The target is an acetyltransferase from Bradyrhizobium.

Target sequence: MAGWRLRASRPDDIEAIYEVWRAAVLATHDFLSESDFADICIQVRRDYLPHRDFTVAVDEDDRVIGFMRMEGTEIDALYIAPAFRRQGLGRRFVAEAASRGENLEVEVNAQNTQAVTFYDAMGFRVVESKQTDRDGRPYPLLRLRRSLPRDLP

Starting minibinder sequence: MKKKNPYTKLIVLEINEDGTVTVVELIPLNEKIKFTMDEIDSLVKGKTLEEFVEELKSFPQVKKVKTMKAKEFIILRVTFKKEEQ

The two are predicted to dock like this:
Amino acid sequence: MAGWRLRASRPDDIEAIYEVWRAAVLATHDFLSESDFADICIQVRRDYLPHRDFTVAVDEDDRVIGFMRMEGTEIDALYIAPAFRRQGLGRRFVAEAASRGENLEVEVNAQNTQAVTFYDAMGFRVVESKQTDRDGRPYPLLRLRRSLPRDLP
Amino acid sequence: MKKKNPYTKLIVLEINEDGTVTVVELIPLNEKIKFTMDEIDSLVKGKTLEEFVEELKSFPQVKKVKTMKAKEFIILRVTFKKEEQ
């Protein structure tokens, strides 16, 4: 059924990963000011993406359509190209994260209602909220946690 | 960012020590507006901010150019005229 698969990222994927990130954020983060979005784009491209490894989702032509990174038990990043949303790829990434560890955590902007709804459906619950992001900008963050329910029926 | 402006593009600039500007990032808000990075790099080369803004305004498809400041960057919001759809 799926026309996509997961694999480890390679250094030459970084540009495609950035394009997925940017498209996804443009689609879901309209609460950001233009100046903050531009600053974040540069920070992601220059500081975050280089020299990190990701799990990527690729289509049949090996084009990157999504990516995830785990930092310990935290989902540090999970982004899907807008054209491939609601096709089960997000659930597949969460399943991949769960296969690597228990008690998953993620931080999301409270104003990103799509992400909040998605993680709620995946069994995550809010365990902390903050009024600013990590850089002190007035974009509230929610910390979400999914505790392993032990065994699935 | 406003989703109601499908004909806008952001050009993020750094100001060089000699007063010219360099394009750092081109953020497409609508995929139907096809300005490439190579085209923008060619247009900006050797120009001050004011020279670049005036050149952008000279294009018939450009409706408006707004200059905004970020921490270490200048952001131009370029609004394009609607074309036949």
């Amino acid at each position: 059924m799926a026309g996509w698969r997961l694999r480890a990222s390679r250094p030459d994927d970084i540009e495609a990963i950035y394009e997925v990130w940017r498209a996804a954020v443009l689609a879901t983060h309209d609460f950001l000011s233009e100046s903050d979005f531009a600053d974040i784009c540069i920070q992601v491209r220059r500081d975050y993406l280089p020299h990190r490894d990701f799990t990527v989702a690729v289509d049949e032509d090996d084009r990157v359509i999504g990516f995830m990174r785990m930092e310990g038990t935290e989902i540090d990043a999970l982004y899907i190209a807008p054209a491939f949303r609601r096709q089960g790829l997000g659930r597949r990434f969460v399943a991949e994260a769960a296969s690597r560890g228990e008690n998953l955590e993620v931080e999301v902007n409270a104003q990103n209602t799509q992400a909040v709804t998605f993680y709620d459906a995946m069994g995550f619950r809010v365990v902390e909220s903050k009024q600013t992001d990590r850089d002190g900008r007035p974009y509230p963050l929610l910390r979400l946690r999914r505790s392993l329910p032990r065994d699935l029926p | 960012m406003k989703k109601k402006n499908p004909y806008t593009k952001l050009i993020v600039l750094e100001i060089n020590e000699d007063g010219t500007v360099t394009v750092v990032e081109l953020i497409p808000l609508n995929e139907k507006i096809k300005f490439t990075m190579d085209e923008i790099d060619s247009l900006v080369k050797g120009k001050t901010l004011e020279e670049f803004v005036e050149e952008l305004k000279s294009f018939p498809q450009v409706k408006k150019v707004k200059t905004m400041k970020a921490k270490e960057f200048i952001i131009l919001r370029v609004t394009f005229k609607k074309e036949e759809q």

All structures and all effects on binding described here are computed, not measured.

## Design 1

Problem: Classify the predicted effect of the binder mutations M1F, E25W, M68H and A70K on binding as increased, decreased or unchanged.

Solution: Decreased, so the starting design remains the parent, the one carried forward. Its loop residue Met1 rests against target Leu26, Glu34 and Phe37, while its strand 2 residue Glu25 hydrogen-bonds to target Tyr18 and forms salt bridges with Arg22 and Arg45. Tryptophan cannot supply that negative charge, which may contribute. However, the variant cannot be placed reliably on the target, and no single mutation can be blamed.

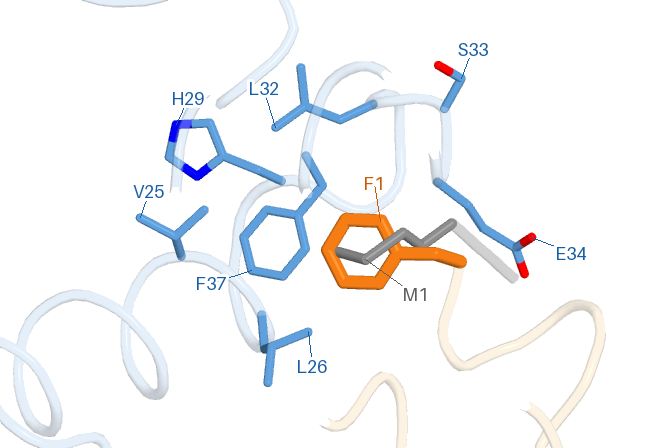
M1F near target Leu26, Glu34 and Phe37, with the old side chain gray, the new one orange and target residues blue. Dashes in these pictures mark polar contacts in a single prediction; the text follows the consensus of the predictions, so the two can differ.

## Design 2

Problem: In brief, what is the expected effect of K34P, M37Y, A70S and F73Y on binding?

Solution: They are expected to enhance it, and this design becomes the parent. Binder loop residue Ala70 only grazes the target, whereas the hydroxyl of Ser70 hydrogen-bonds to target Asp39. Binder Tyr73 keeps an aromatic ring against target Ile42, while binder Pro34 and Tyr37 make no lasting contact. Elsewhere, the binder's Pro28 backbone gains a hydrogen bond to target Arg22, and binder Glu25 loses its bonds to target Tyr18 and Arg22. The serine plausibly helps, but its effect is not isolated.

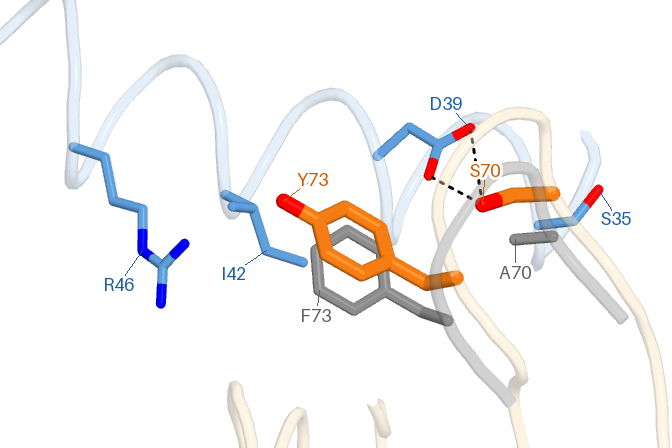
F73Y and A70S with target Ser35, Asp39, Ile42 and Arg46.

## Design 3

Problem: What happens to binding when the binder carries K4M and S70Q?

Solution: Binding is predicted to deteriorate, and the parent stays. Binder Lys4, in a loop, only brushes target Leu26, but binder Ser70 holds the hydrogen bond to target Asp39. Glutamine is also polar, yet may be too long to make the same bond. With paired mutations and no dependable structure, this is tentative.

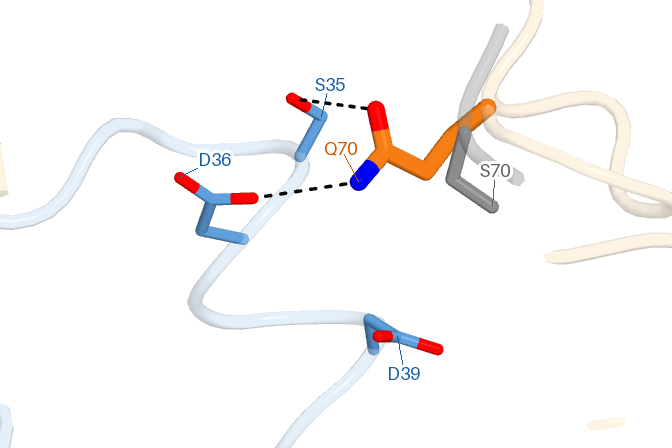
S70Q with target Ser35, Asp36 and Asp39.

## Design 4

Problem: Will I33V let the binder engage the target more strongly?

Solution: Yes, stronger binding is predicted, and I33V is carried forward. The mutation removes a methyl group from a binder loop residue. Neither isoleucine nor valine makes a consistent contact with the target here, so the contacts do not explain the gain.

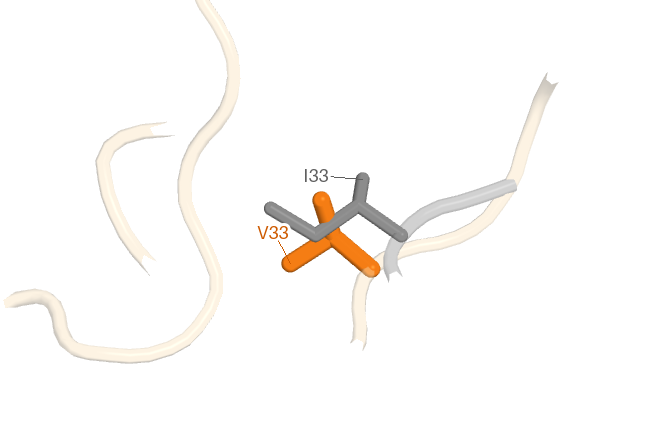
I33V, with no target residue near enough to be drawn.

## Design 5

Problem: Is the variant with E25D and I75L worth synthesizing if the goal is tighter binding?

Solution: No, it is predicted to bind worse, and the parent is kept. Binder Asp25 retains the salt bridge to target Arg45 and adds a hydrogen bond to Tyr18, though it no longer packs against Arg45. On strand 4, binder Leu75 touches target Ser35 and Ala38 just as isoleucine does. Binder Val12 loses contact with target Ile42, however, and binder Pro28 loses its bond to target Arg22. Either mutation could be shifting the fit.

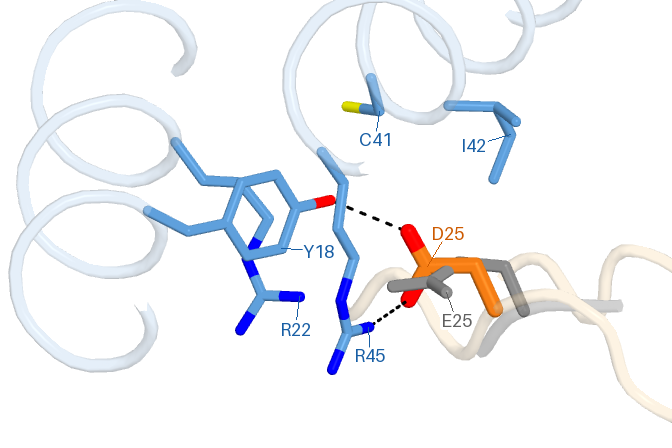
E25D with target Tyr18, Arg22, Ile42 and Arg45.

## Design 6

Problem: Compare the R77E variant with the parent: which is predicted to bind more tightly?

Solution: The parent, which is retained. Its Arg77, on strand 4, lies against target Glu34 and forms a salt bridge with it. Glutamate there puts negative charge beside negative charge, and binder Leu29 also loses contact with target Glu34. Trading attraction for repulsion is the likely cause.

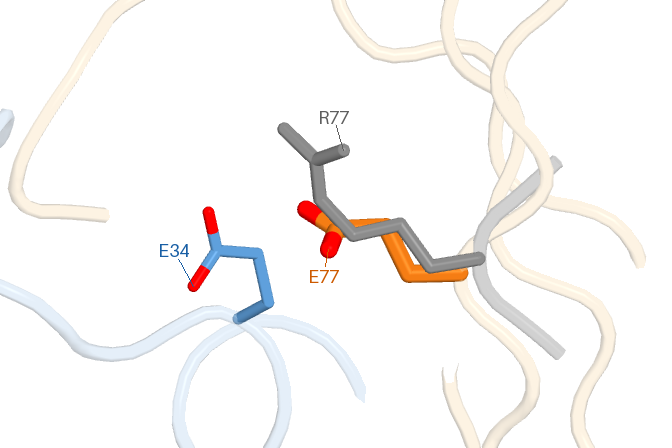
R77E with target Glu34.

## Design 7

Problem: Is predicted binding increased, decreased or unchanged by L10Q, L29M and R77Y?

Solution: Greatly decreased, so the parent stands. Its Leu10 on strand 1, Leu29 in a loop and Arg77 all meet target Glu34, and Leu29 also reaches target Phe37. The variant has no reliable modelled position. Losing the arginine's charge while replacing both leucines probably disrupts this cluster, though the share of each mutation is unknown.

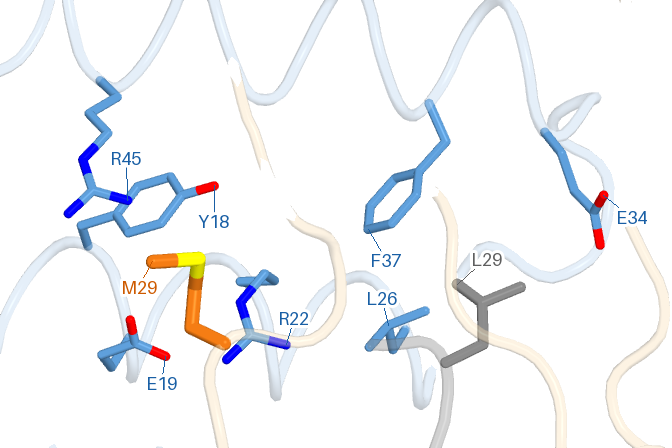
L29M, laid onto the parent's pose, with target Arg22, Leu26, Glu34 and Phe37.

## Design 8

Problem: A short answer, please: what is L10N expected to do to binding?

Solution: It is expected to diminish binding sharply, and it is dropped. Binder Leu10 sits against target Glu34, whereas the asparagine variant finds no convincing placement. Even a charged residue such as glutamate has a nonpolar stem, and leucine's size and greasy surface may suit it in a way that a shorter, polar amide does not.

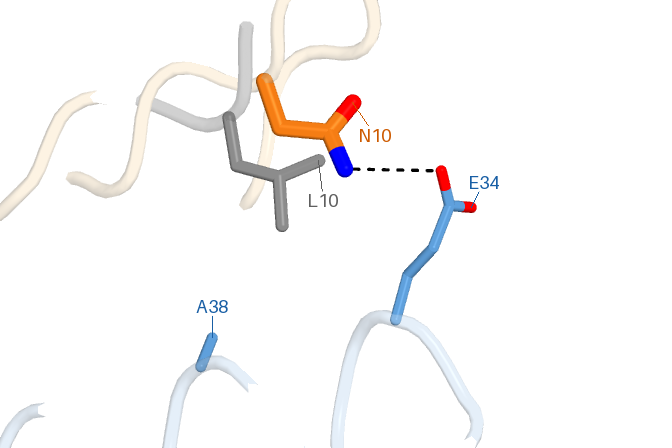
L10N with target Glu34 and Ala38.

## Design 9

Problem: How does binding respond when the binder carries L10Y and I27V?

Solution: It is predicted to deteriorate severely, leaving the parent in place. Binder Ile27, on strand 2, nestles against target Phe37, Ala38 and Cys41. Valine may underfill that hydrophobic patch, while tyrosine at binder position 10 may be too bulky beside target Glu34. The variant's placement is uncertain, and either mutation could be responsible.

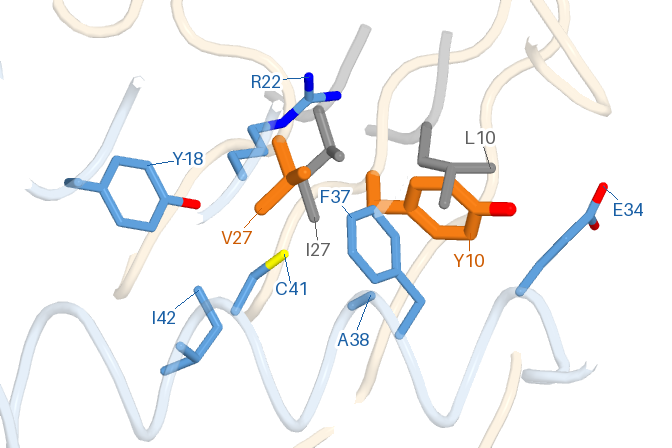
I27V and L10Y with target Glu34, Phe37, Ala38 and Cys41.

## Design 10

Problem: Will E25D, I27S, K69A and S70W make the binder hold the target more strongly?

Solution: No, predicted binding is far weaker, and the parent is kept. No trustworthy complex emerges. Serine gives up the nonpolar bulk of binder Ile27, and tryptophan replaces the small binder Ser70 that bonds to target Asp39. Both are plausible causes, but they cannot be separated from the shorter acid at binder position 25 or the loss of binder Lys69, which only skims target Ser35.

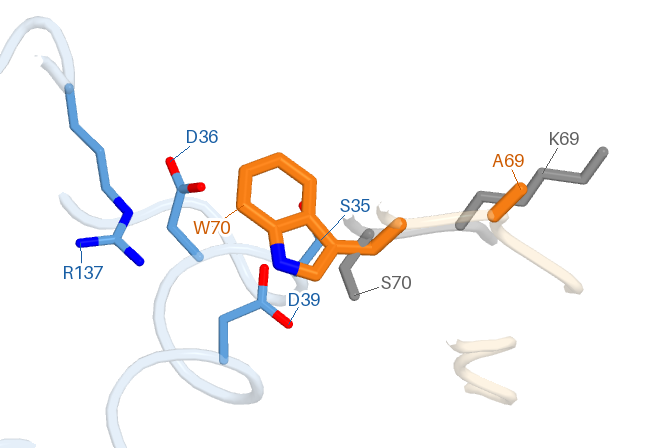
S70W and K69A, laid onto the parent's pose, with target Ser35, Asp36, Asp39 and Arg137.

## Design 11

Problem: For tighter binding, is a variant with I27L and Y73K worth making?

Solution: No, it is expected to bind much worse, so the parent stays. Leucine matches isoleucine in size but branches differently, which may spoil the fit against target Phe37, Ala38 and Cys41. Lysine replaces the ring of binder Tyr73 with a flexible, charged chain beside nonpolar target Ile42. Without a reliable structure, neither explanation can be preferred.

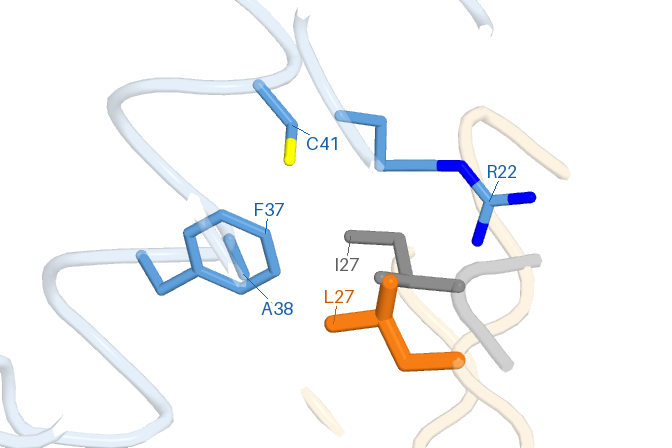
I27L with target Arg22, Phe37, Ala38 and Cys41.

## Design 12

Problem: Which is predicted to bind more tightly, the K71H variant or the parent?

Solution: Neither; they look equivalent, and the parent is retained. Binder loop residue Lys71 makes only glancing contact with target Asp39 and Asp135, and histidine still grazes Asp39. The lysine's charge apparently contributes little despite these acidic neighbours.

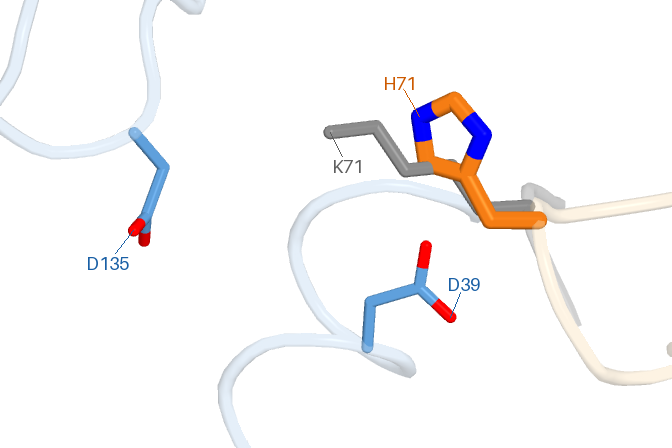
K71H with target Asp39 and Asp135.

## Design 13

Problem: Classify predicted binding with K9E and E72N as increased, decreased or unchanged.

Solution: Increased, making this the new parent. Binder position 9, on strand 1, has no persistent target contact before or after. Binder loop residue Asn72 now lightly touches target Asp39, and binder Ser70 gains packing against target Ser35. Removing a negative charge near target Asp39 may let the loop settle, although K9E could also contribute.

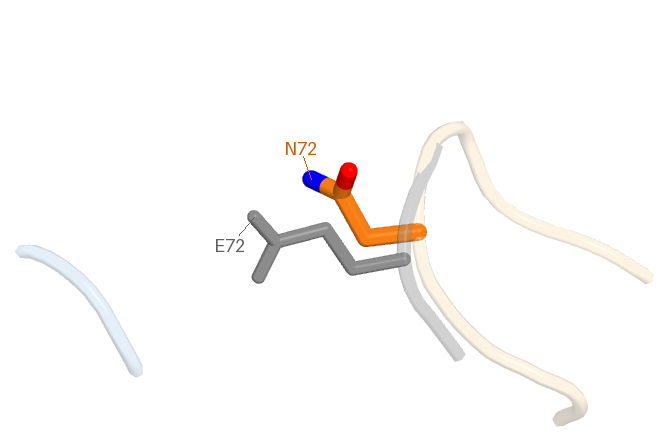
E72N, with no target residue close enough to show.

## Design 14

Problem: Briefly, what effect on binding is expected from K4H, E25D and I75V?

Solution: They are expected to enhance binding, and all are carried forward. Binder Ile75, which in this parent touches target Ser35, gives way to a valine against target Ala38. Binder Asp25 keeps the contact with target Ile42 and the salt bridge to Arg45, but lacks the one to Arg46 that glutamate makes in this parent. Binder His4 has no regular contact, while binder Met1 gains one with target Leu32. E25D also appears in designs that fare worse, so its accompanying mutations or the background seem to matter.

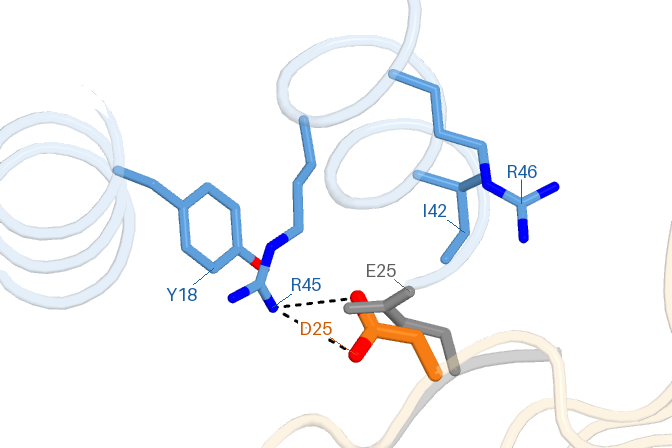
E25D with target Tyr18, Ile42, Arg45 and Arg46.

## Design 15

Problem: What happens to binding with E50K and K64S in the binder?

Solution: Predicted binding stays level, and the parent is unchanged. Binder positions 50, on helix 2, and 64, on strand 3, have no stable target contact in either design. Binder Met1 loses its packing against target Leu26 and its backbone hydrogen bonds to Asp30 and Leu32, at no evident cost.

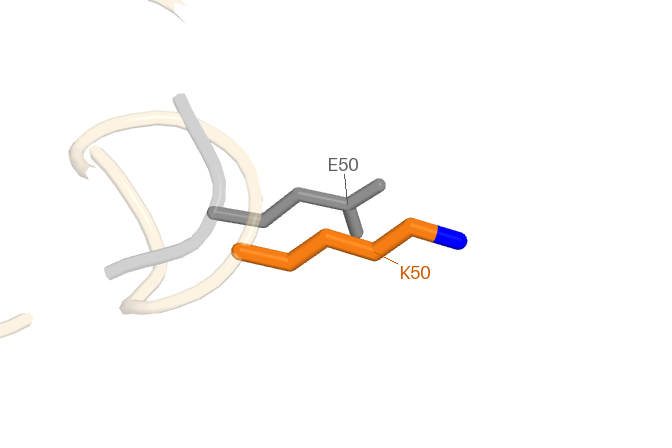
E50K, with no target residue within drawing range.

## Design 16

Problem: Will E50K alone let the binder engage the target more strongly?

Solution: No, modelled binding is about as strong, and the mutation is not kept. Binder Met1 loses its packing against target Leu32, but the reversed charge itself has no partner on the target, which probably explains the indifference.

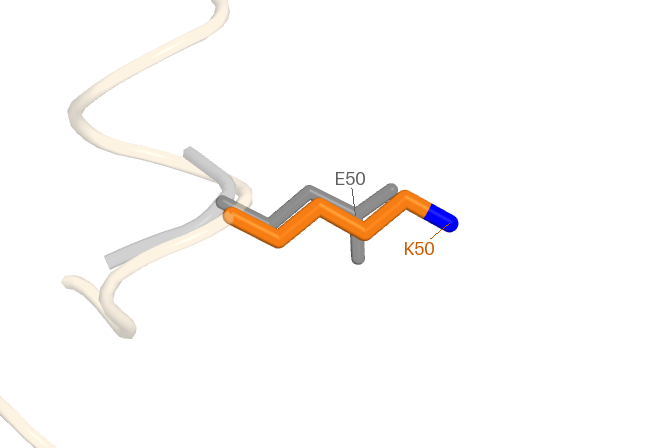
E50K, with no target residue close enough to appear.

## Design 17

Problem: Does the variant with I27M, S70A and Y73F merit synthesis if tighter binding is the aim?

Solution: No, it is predicted to bind far worse, and the parent stays. Binder positions 70 and 73 revert to their starting residues, removing the serine hydroxyl that bonds to target Asp39. Flexible methionine may also fit target Phe37, Ala38 and Cys41 less snugly than binder Ile27. The complex is too uncertain to show which change matters most.

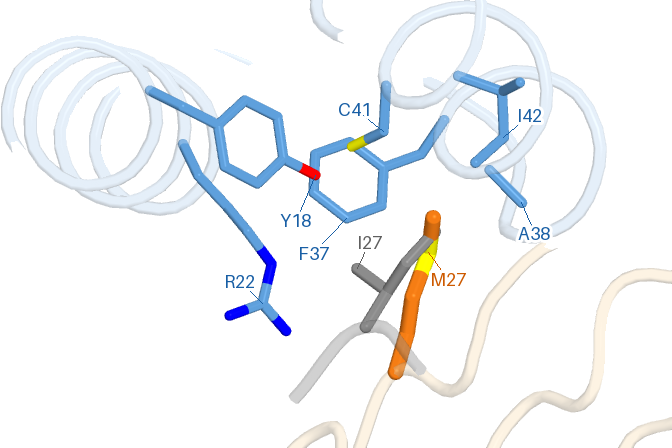
I27M with target Phe37, Ala38, Cys41 and Ile42.

## Design 18

Problem: Compare the variant carrying V24T, M68I and S70D with the parent: which has tighter predicted binding?

Solution: The parent, by a wide margin, so it is kept. On strand 2, binder Val24 lies against target Ile42, whereas threonine hydrogen-bonds to target Arg46 instead. Binder Asp70 loses the serine's contacts with target Ser35 and Asp39, plausibly through charge repulsion. Binder Ile68 now packs against target Glu34 and new salt bridges form elsewhere, but these apparently do not compensate.

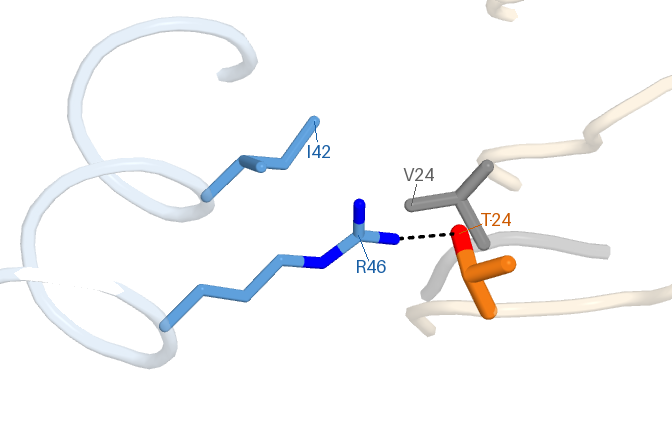
V24T with target Ile42 and Arg46.

## What the target wants

The best overall is design 14, with far better predicted binding than the start and a confidently modelled interface. It carries K4H, K9E, E25D, I33V, K34P, M37Y, A70S, E72N, F73Y and I75V.

Final sequence: MKKHNPYTELIVLEINEDGTVTVVDLIPLNEKVPFTYDEIDSLVKGKTLEEFVEELKSFPQVKKVKTMKSKNYIVLRVTFKKEEQ

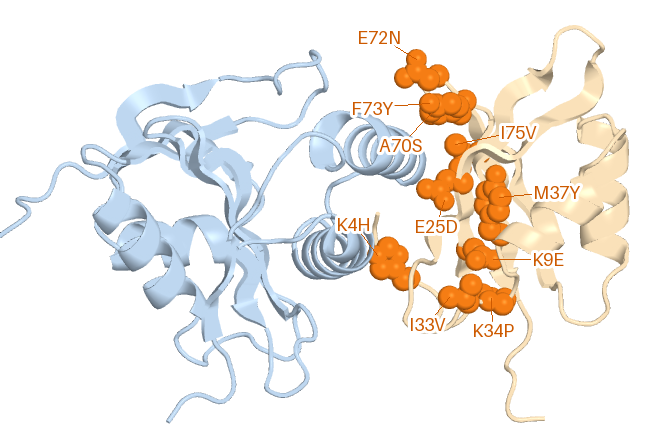
The final complex, with the target pale blue, the binder pale orange and side chains that differ from the start as orange spheres.

The predictions favor surrounding target Glu34 with binder Leu10, Leu29 and a positive Arg77. Single mutations give the clearest warnings here: avoid asparagine at binder position 10 and a negative charge at 77.

They also favor nonpolar packing along the same target helix: binder Ile27 against target Phe37, Ala38 and Cys41, binder Val75 against target Ala38, and binder Val24 and Tyr73 against target Ile42. Every design that replaces binder Ile27 fares far worse, even with a similar side chain, although each also carries other mutations. Binder Met1 adds packing around target Leu26 and Phe37, but some of its contacts seem dispensable.

Among polar contacts, the predictions favor an acid at binder position 25 facing target Arg45, and a small hydrogen-bonding serine at binder position 70 facing target Asp39. Designs with a larger, acidic or nonpolar replacement for that serine all fare worse, again alongside other mutations.